Designing a minibinder against a group-specific protein from Bacillaceae

The starting design is a helical minibinder of 75 residues that rests against its target, a group-specific protein from Bacillaceae, mainly through its first two helices and the loop between them.

Target sequence: MAIPYIDINNVLQKWAANDPPIEGFTVENVLASVHLPISKYEEVVDYLMRKRGYELIPLKMLLCPKNHKGPVFELDQPIDDEEIFECFCGEDYYYEPEKVLLVFNFTEDFKKEALKKKTISQERMLTLV

Starting design: QESLEQMPKRQMQGGLGIPDANLIKAMLDIELSPEQMARIEKAAEEARERARETGDPVEAREFLMSRVREILEAN

Computed backbone of the complex, before any changes:
Amino acid sequence: MAIPYIDINNVLQKWAANDPPIEGFTVENVLASVHLPISKYEEVVDYLMRKRGYELIPLKMLLCPKNHKGPVFELDQPIDDEEIFECFCGEDYYYEPEKVLLVFNFTEDFKKEALKKKTISQERMLTLV
Amino acid sequence: QESLEQMPKRQMQGGLGIPDANLIKAMLDIELSPEQMARIEKAAEEARERARETGDPVEAREFLMSRVREILEAN
């Protein structure tokens, strides 16, 4: 089962041009969108990470003990292991390396470029190429 | 890529892969009314709770997409 890189790029462009833009998406969201099994997780992660600083901003999201979404940090931002975080569900917790979720946002430049490409595509449908 | 080595190799399941209504709209490439968006978001929240309770995010996603289909067909 080959990685459909072009389909992934198209999905990212579509999501970045969405109104409002897609935020905080997971690797599993990408896998599902291009019909890949979870066994392709690491290969797709590697691909998305190559986009860091260009199209994507990788982030780490803390998870409460019940796996509710917590605060979000940039990947290289140190997390205070002595701070107590509070979940809306009532759980108080400390940072644990195993209770972190990789999520992504789009860069502002990529969102702007995705909107430009959406407009150009609409114009091409209205004209002969 | 030191930060990638510090991340879990698999995402925790607990409902975190269940898309919200905005992502569902984008994934299906369709327009949704505010009422459809609200109904889909409610179904997504039910799916997240289901995934957290059962530990089965695949079943929860299937539940969600069945509900989405019903919502779209009702209109």
């Amino acid at each position: 089962m080959a990685i459909p890189y072009i389909d992934i790029n198209n999905v990212l462009q579509k999501w970045a041009a969405n109104d409002p833009p897609i935020e905080g998406f997971t690797v599993e969201n990408v896998l599902a969108s291009v019909h890949l099994p979870i066994s392709k997780y690491e290969e797709v992660v590697d691909y998305l990470m190559r986009k860091r600083g260009y199209e994507l901003i990788p982030l780490k999201m803390l998870l409460c003990p019940k796996n509710h979404k917590g605060p979000v940090f940039e990947l290289d931002q140190p997390i205070d292991d002595e701070e107590i975080f509070e979940c809306f569900c009532g759980e108080d917790y400390y940072y644990e390396p195993e209770k972190v979720l990789l999520v992504f946002n789009f860069t502002e430049d990529f969102k702007k470029e995705a909107l430009k490409k959406k407009t150009i595509s609409q114009e091409r449908m209205l004209t002969l190429v | 890529q030191e930060s990638l080595e510090q991340m879990p190799k698999r995402q925790m399941q607990g409902g975190l892969g269940i898309p919200d209504a905005n992502l569902i709209k984008a994934m299906l490439d369709i327009e949704l009314s505010p009422e459809q968006m609200a109904r889909i978001e409610k179904a997504a929240e039910e799916a997240r709770e289901r995934a957290r309770e059962t530990g089965d995010p695949v079943e929860a996603r299937e539940f969600l997409m069945s509900r989405v289909r019903e919502i779209l067909e009702a209109n």

In binder helix 1, Leu4, Met7, Pro8 and Gln11 cover a largely nonpolar target patch that includes Tyr41, Val45 and Val100 to Leu102. Helix 2 lies against target Trp15 and Ile22, and helix 3 reaches target His68. All structures and binding outcomes here are predicted, not measured. Each variant is made from the running best and compared with it, and every swap is in the binder.

1. What do Met12Gln and Ala26Ile do to the starting design? Predicted binding is much weaker. Binder Met12 originally grazes target Asn67, and Ala26 sits against target Ile22, but the variant cannot be placed reliably. A branched isoleucine may crowd helix 2, though either swap could be responsible.

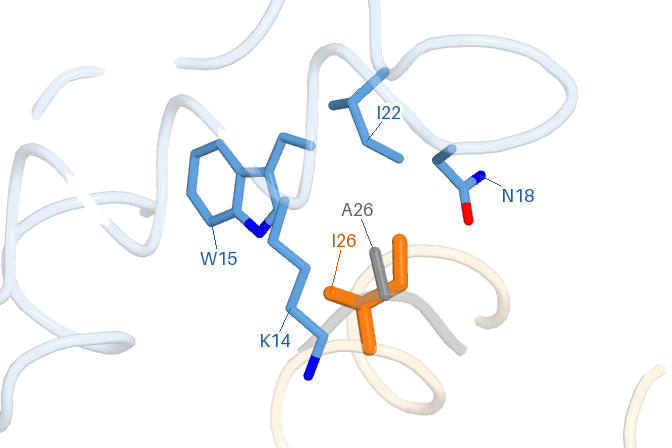
Ala26Ile, with the old side chain in gray, the new one in orange, and target Lys14, Trp15, Asn18 and Ile22 in blue. Each close-up shows one of several predicted models, with close polar atoms joined by dashes; the text goes by what most predictions agree on, which may be fewer bonds.

2. How does Ala26Ile fare alongside Lys9Leu? The pair is computed to be highly unfavorable and yields no dependable pose. Binder Lys9 only skims target Tyr41 and Glu42, so suspicion falls on the recurring isoleucine, although it is not tested alone.

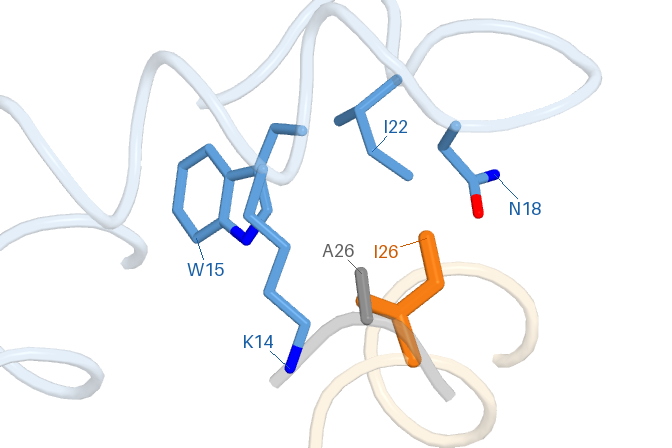
Ala26Ile near target Lys14, Trp15, Asn18 and Ile22.

3. What follows from Pro8Met and Leu23Met? Predicted binding is much stronger, and this becomes the running best. The binder shifts, with position 8 leaving target Glu98 and Val100 for Tyr41 and Val45. Met23 keeps the leucine's target partners, Trp15, Ile22 and Asn29. Replacing proline plausibly steadies helix 1 and covers nonpolar surface, but the credit cannot be divided between the swaps.

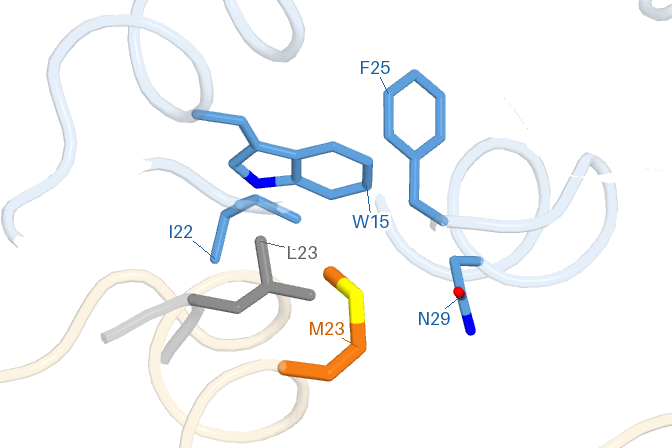
Leu23Met among target Trp15, Ile22, Phe25 and Asn29.

4. What is the effect of Arg10Asp with Arg48Lys? They are predicted to impair binding severely, leaving the placement uncertain. Binder Arg10 normally hydrogen-bonds to the backbone of target Pro97 and Val100, while Arg48 lies along target Asn67 and His68. Aspartate is probably too short for those bonds, lacks arginine's donors and may repel target Glu98. The lysine could also contribute.

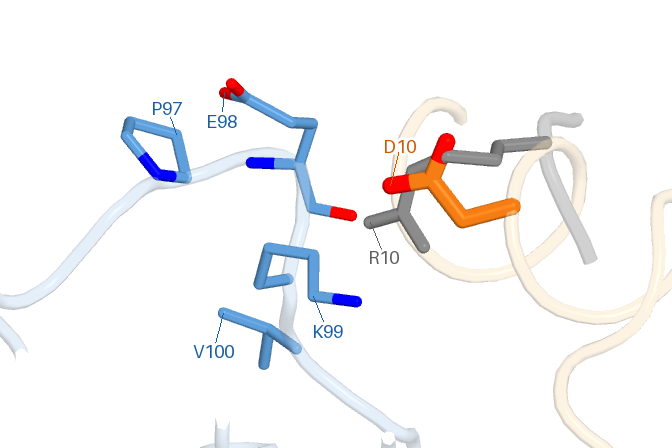
Arg10Asp beside target Pro97, Glu98, Lys99 and Val100.

5. How do Gln13Lys, Leu16Met and Arg61Gln act together? They are predicted to improve binding, and all three enter the running best. Where binder Leu16 only brushes target Glu28, Met16 bonds to it through its backbone and rests on target Leu101. Binder Lys13 and Gln61 gain faint contact with target Ile38 and Glu28, respectively. The flexible methionine looks the likeliest contributor, though it is not isolated.

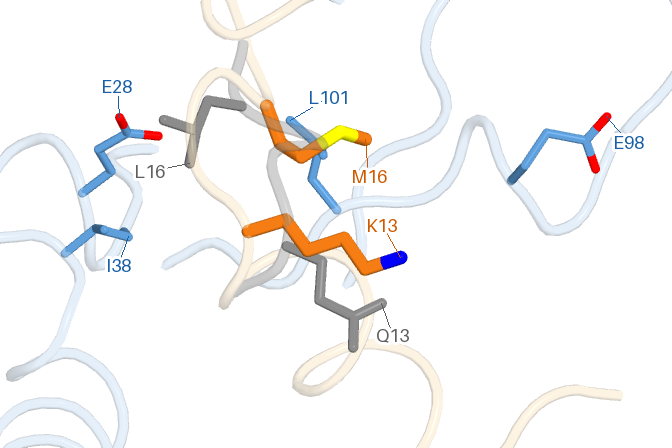
Leu16Met and Gln13Lys with target Glu28, Ile38, Glu98 and Leu101.

6. What does Met7Val do alone? It is predicted to be strongly deleterious. Binder Met7 spans target Lys60, Val100 and Leu101, whereas valine meets only Leu102. The pose moves, and binder Gln11 loses its hydrogen bond to the target Leu102 backbone. This site seems to need methionine's reach as well as its nonpolar character.

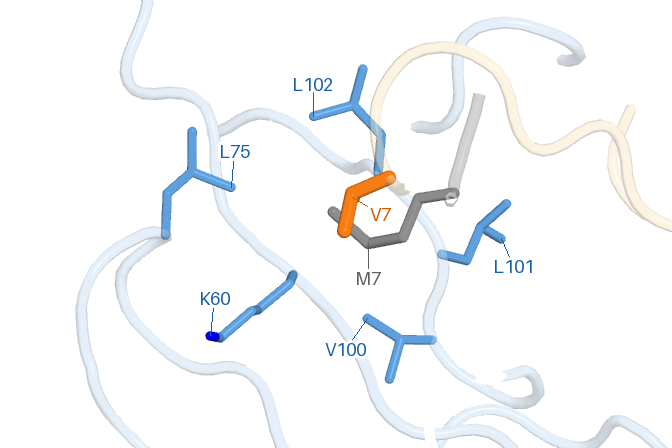
Met7Val amid target Lys60, Leu75, Val100, Leu101 and Leu102.

7. What comes of Gly15Met and Asp29Trp? Predicted binding is far weaker, and no credible complex emerges. In the running best, the Gly15 backbone bonds to target Glu28, and Asp29 forms a salt bridge with target Lys14. Tryptophan cannot supply that charge, and replacing glycine may strain the loop. Either could explain the loss.

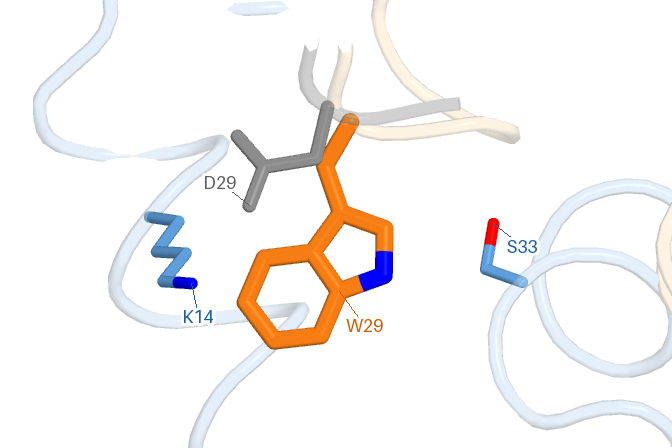
Asp29Trp, laid onto the earlier design's pose, with target Lys14 and Ser33.

8. How does the design respond to Glu2Gly, Gln11Arg and Ala26Val? The set is computed to be very unfavorable, with no settled pose. All three positions hold contacts beforehand: Glu2 with target Pro97, Gln11 with target Tyr41, Leu101 and Leu102, and Ala26 with target Trp15 and Ile22. Charged arginine may suit its nonpolar surroundings poorly, and valine again adds branching at position 26, but the causes remain entangled.

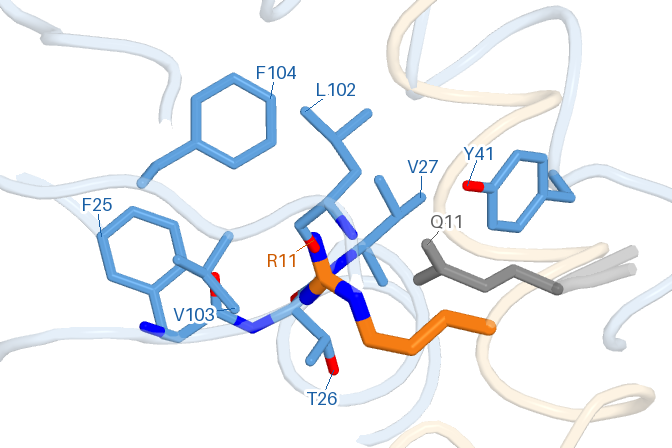
Gln11Arg, laid onto the earlier design's pose, near target Thr26, Tyr41 and Leu102.

9. What happens with Gln11Met, Met12His and Asn22Phe? They are predicted to impair binding greatly. Binder Met11 touches target Ile38 and Tyr41 but cannot keep glutamine's bond to the target Leu102 backbone. Binder His12 takes up that bond and also binds target Glu28, giving up methionine's contacts with target Tyr41 and Glu42. Binder Phe22 finds no lasting partner. The new bonds apparently do not make up for the disturbed packing of helix 1.

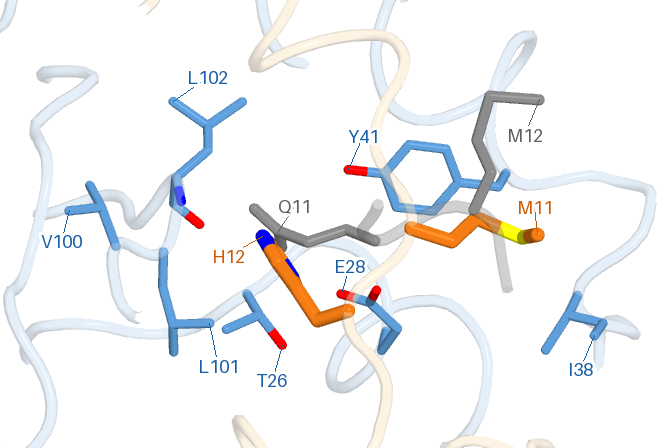
Gln11Met and Met12His with target Glu28, Ile38, Tyr41, Leu101 and Leu102.

10. Where do Gln1Ser, Met23Val and Arg52Trp lead? Predicted binding is much weaker, and the binder's position is unresolved. Beforehand, Gln1 bonds to the target Ile79 backbone, Met23 nestles among target Trp15, Ile22 and Asn29, and Arg52 leans on target Lys66. Valine may underfill its site and favors helices less, though the other swaps could matter as much.

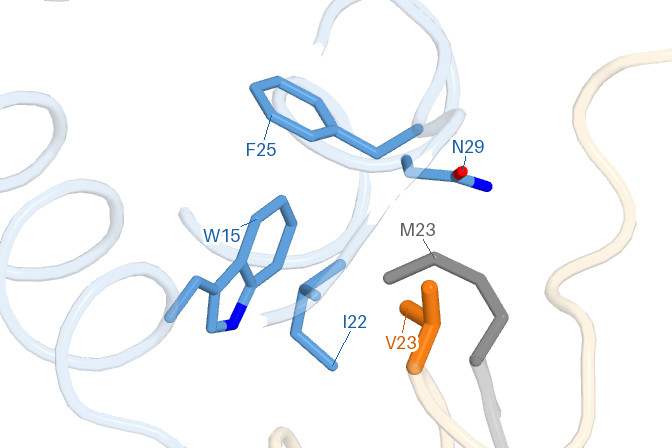
Met23Val among target Trp15, Ile22, Phe25 and Asn29.

11. What do Gly14Asn and Glu45Ser change? Together they are predicted to be highly deleterious. Binder Glu45 hydrogen-bonds to target His68, which the shorter serine scarcely reaches. Binder Asn14 holds no stable contact, and its neighbors Gly15 and Met16 lose their backbone bonds to target Glu28, suggesting a reshaped loop. A new salt bridge from binder Asp20 to target Lys69 does not compensate.

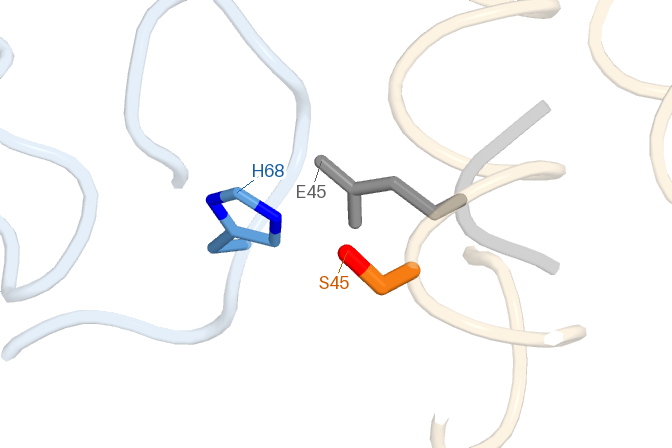
Glu45Ser beside target His68.

12. How do Met8Val and Gln11Leu compare with the running best? They are computed to be strongly unfavorable, and no trustworthy pose results. Binder Met8 stretches across target Tyr41, Val45 and Leu102, which valine probably cannot do. Leucine lacks the amide that ties binder Gln11 to the target Leu102 backbone. Being nonpolar seems insufficient for this pair of positions.

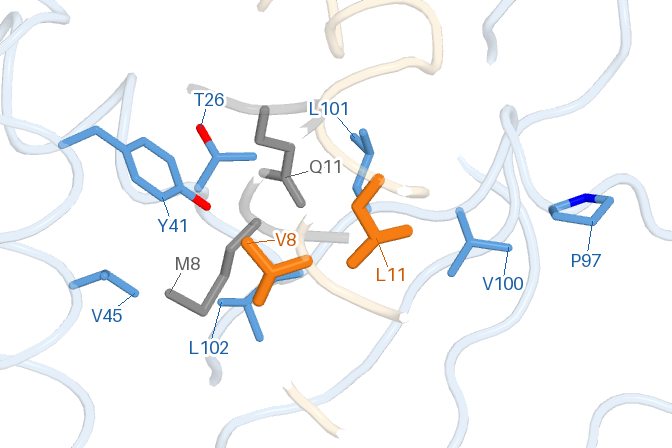
Gln11Leu and Met8Val, laid onto the earlier design's pose, with target Tyr41, Val45, Leu101 and Leu102.

13. What results from Met23His and Met27Ile? Predicted binding is weaker. Both binder methionines touch target Trp15, and neither replacement does. His23 lies against target Ile22 and Phe25 and bonds to the target Glu23 backbone, while Ile27 meets target Asn29, Ala32 and Ser33. Uncovering the tryptophan's broad ring likely costs more than these contacts return.

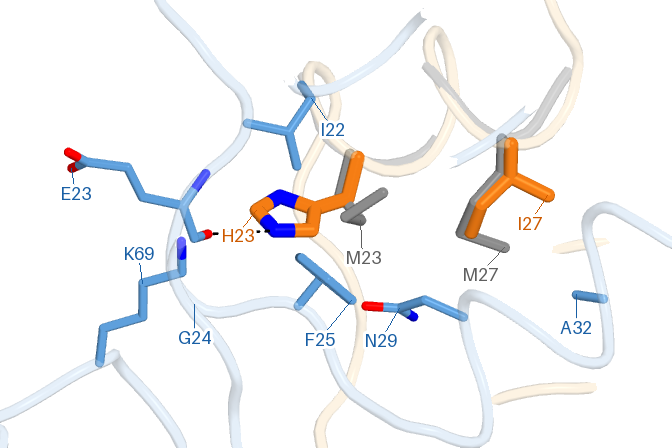
Met23His and Met27Ile with target Ile22, Glu23, Phe25, Asn29 and Ala32.

14. What does Ile18Phe do alone? It is predicted to be beneficial and joins the running best. Binder Ile18 has no consistent partner, whereas phenylalanine reaches target Leu63 and Asn67, presumably because its larger, flat ring bridges the gap. Hydrogen bonds also appear from binder Arg48 to the target Asn67 backbone and from binder Gln61 to target Glu28.

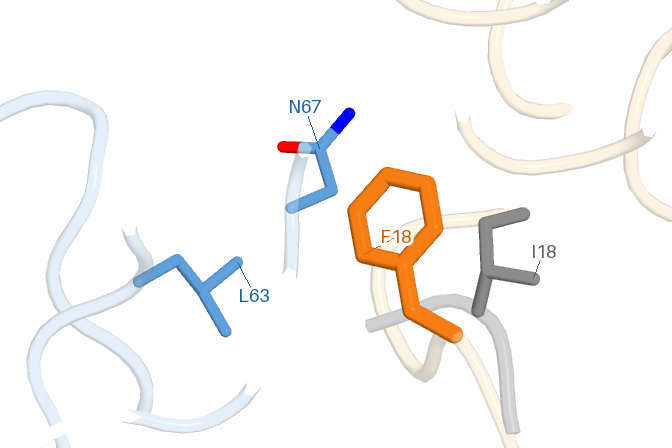
Ile18Phe beside target Leu63 and Asn67.

15. How do Met12Leu and Ala51Leu fare? They are predicted to impair binding sharply. Leu12 retains target Tyr41 and Glu42 and adds Ile38, while position 51 still only grazes target Asn67, so the local contacts do not explain the result. Indirect effects may matter, since binder Met8 loses target Leu102 and binder Gly15 loses its bond to target Glu28.

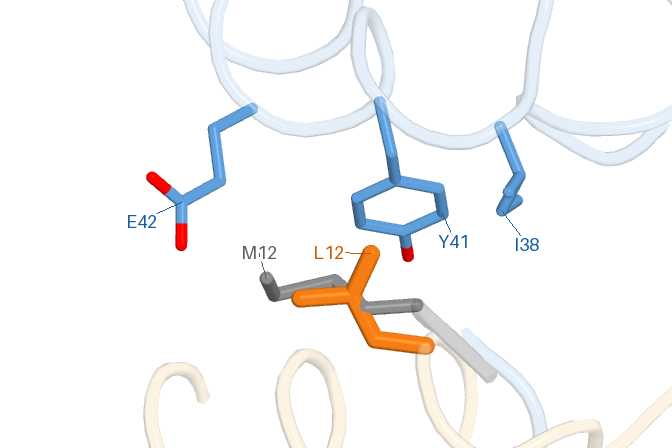
Met12Leu near target Ile38, Tyr41 and Glu42.

16. What is the effect of Met27Leu? Predicted binding is far weaker. Binder position 27 keeps target Trp15 but trades Asn29 for Ser33. The binder's Ala26 backbone loses its bond to target Trp15, and Phe18 parts from target Leu63 and Asn67. Leucine's branch may nudge helix 2 enough to disturb the loop as well.

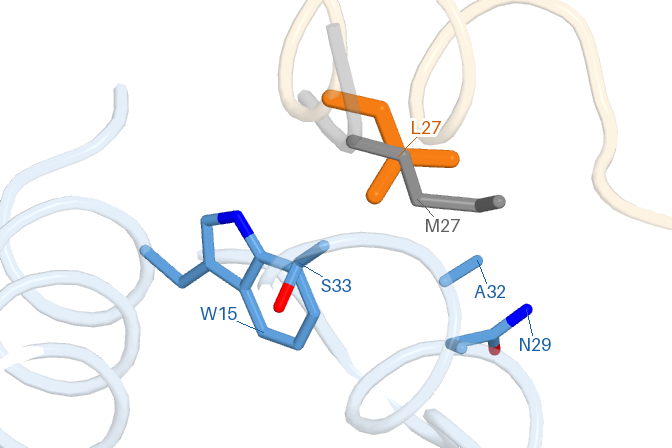
Met27Leu with target Trp15, Asn29, Ala32 and Ser33.

The best design overall is variant 14, which carries Pro8Met, Gln13Lys, Leu16Met, Ile18Phe, Leu23Met and Arg61Gln. Its interface is modelled with confidence, and its predicted binding is much stronger than that of the starting design.

Final design: QESLEQMMKRQMKGGMGFPDANMIKAMLDIELSPEQMARIEKAAEEARERARETGDPVEAQEFLMSRVREILEAN

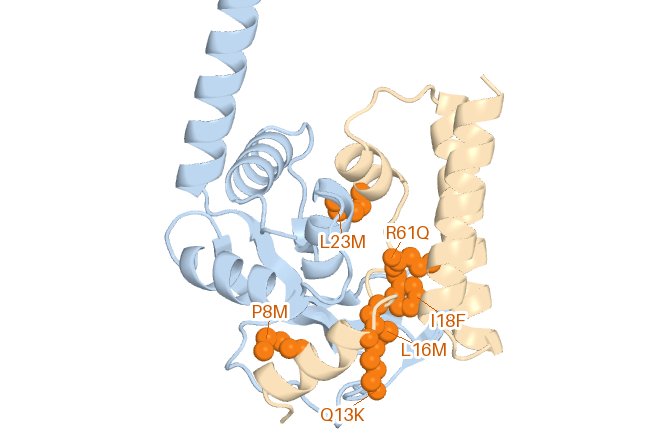
The final complex, with the target in pale blue, the binder in pale orange and side chains that differ from the start as orange spheres.

Against this target, the predictions favor long, flexible nonpolar side chains supported by well-placed hydrogen bonds. On binder helix 1, that means Met7 and Met8 over the target patch of Tyr41, Val45, Val100 and Leu102, with Met12 alongside and Arg10 and Gln11 bonding to the target backbone. In the binder loop, they favor glycines at 14 and 15 near target Glu28, Met16 on target Leu101, and an aromatic ring at 18 for target Leu63 and Asn67. On helix 2, they favor Met23, Met27 and a small Ala26 around target Trp15. Polar pairs complete the interface, with binder Asp29 meeting target Lys14 and binder Glu45 meeting target His68.

The clearest evidence comes from single swaps, which favor phenylalanine at binder position 18 and argue against valine at 7 and leucine at 27. Less certainly, because the swaps come in groups, the predictions discourage branching at 26, replacing Gln11 or the loop glycines, and removing the charged side chains that hold polar partners on the target.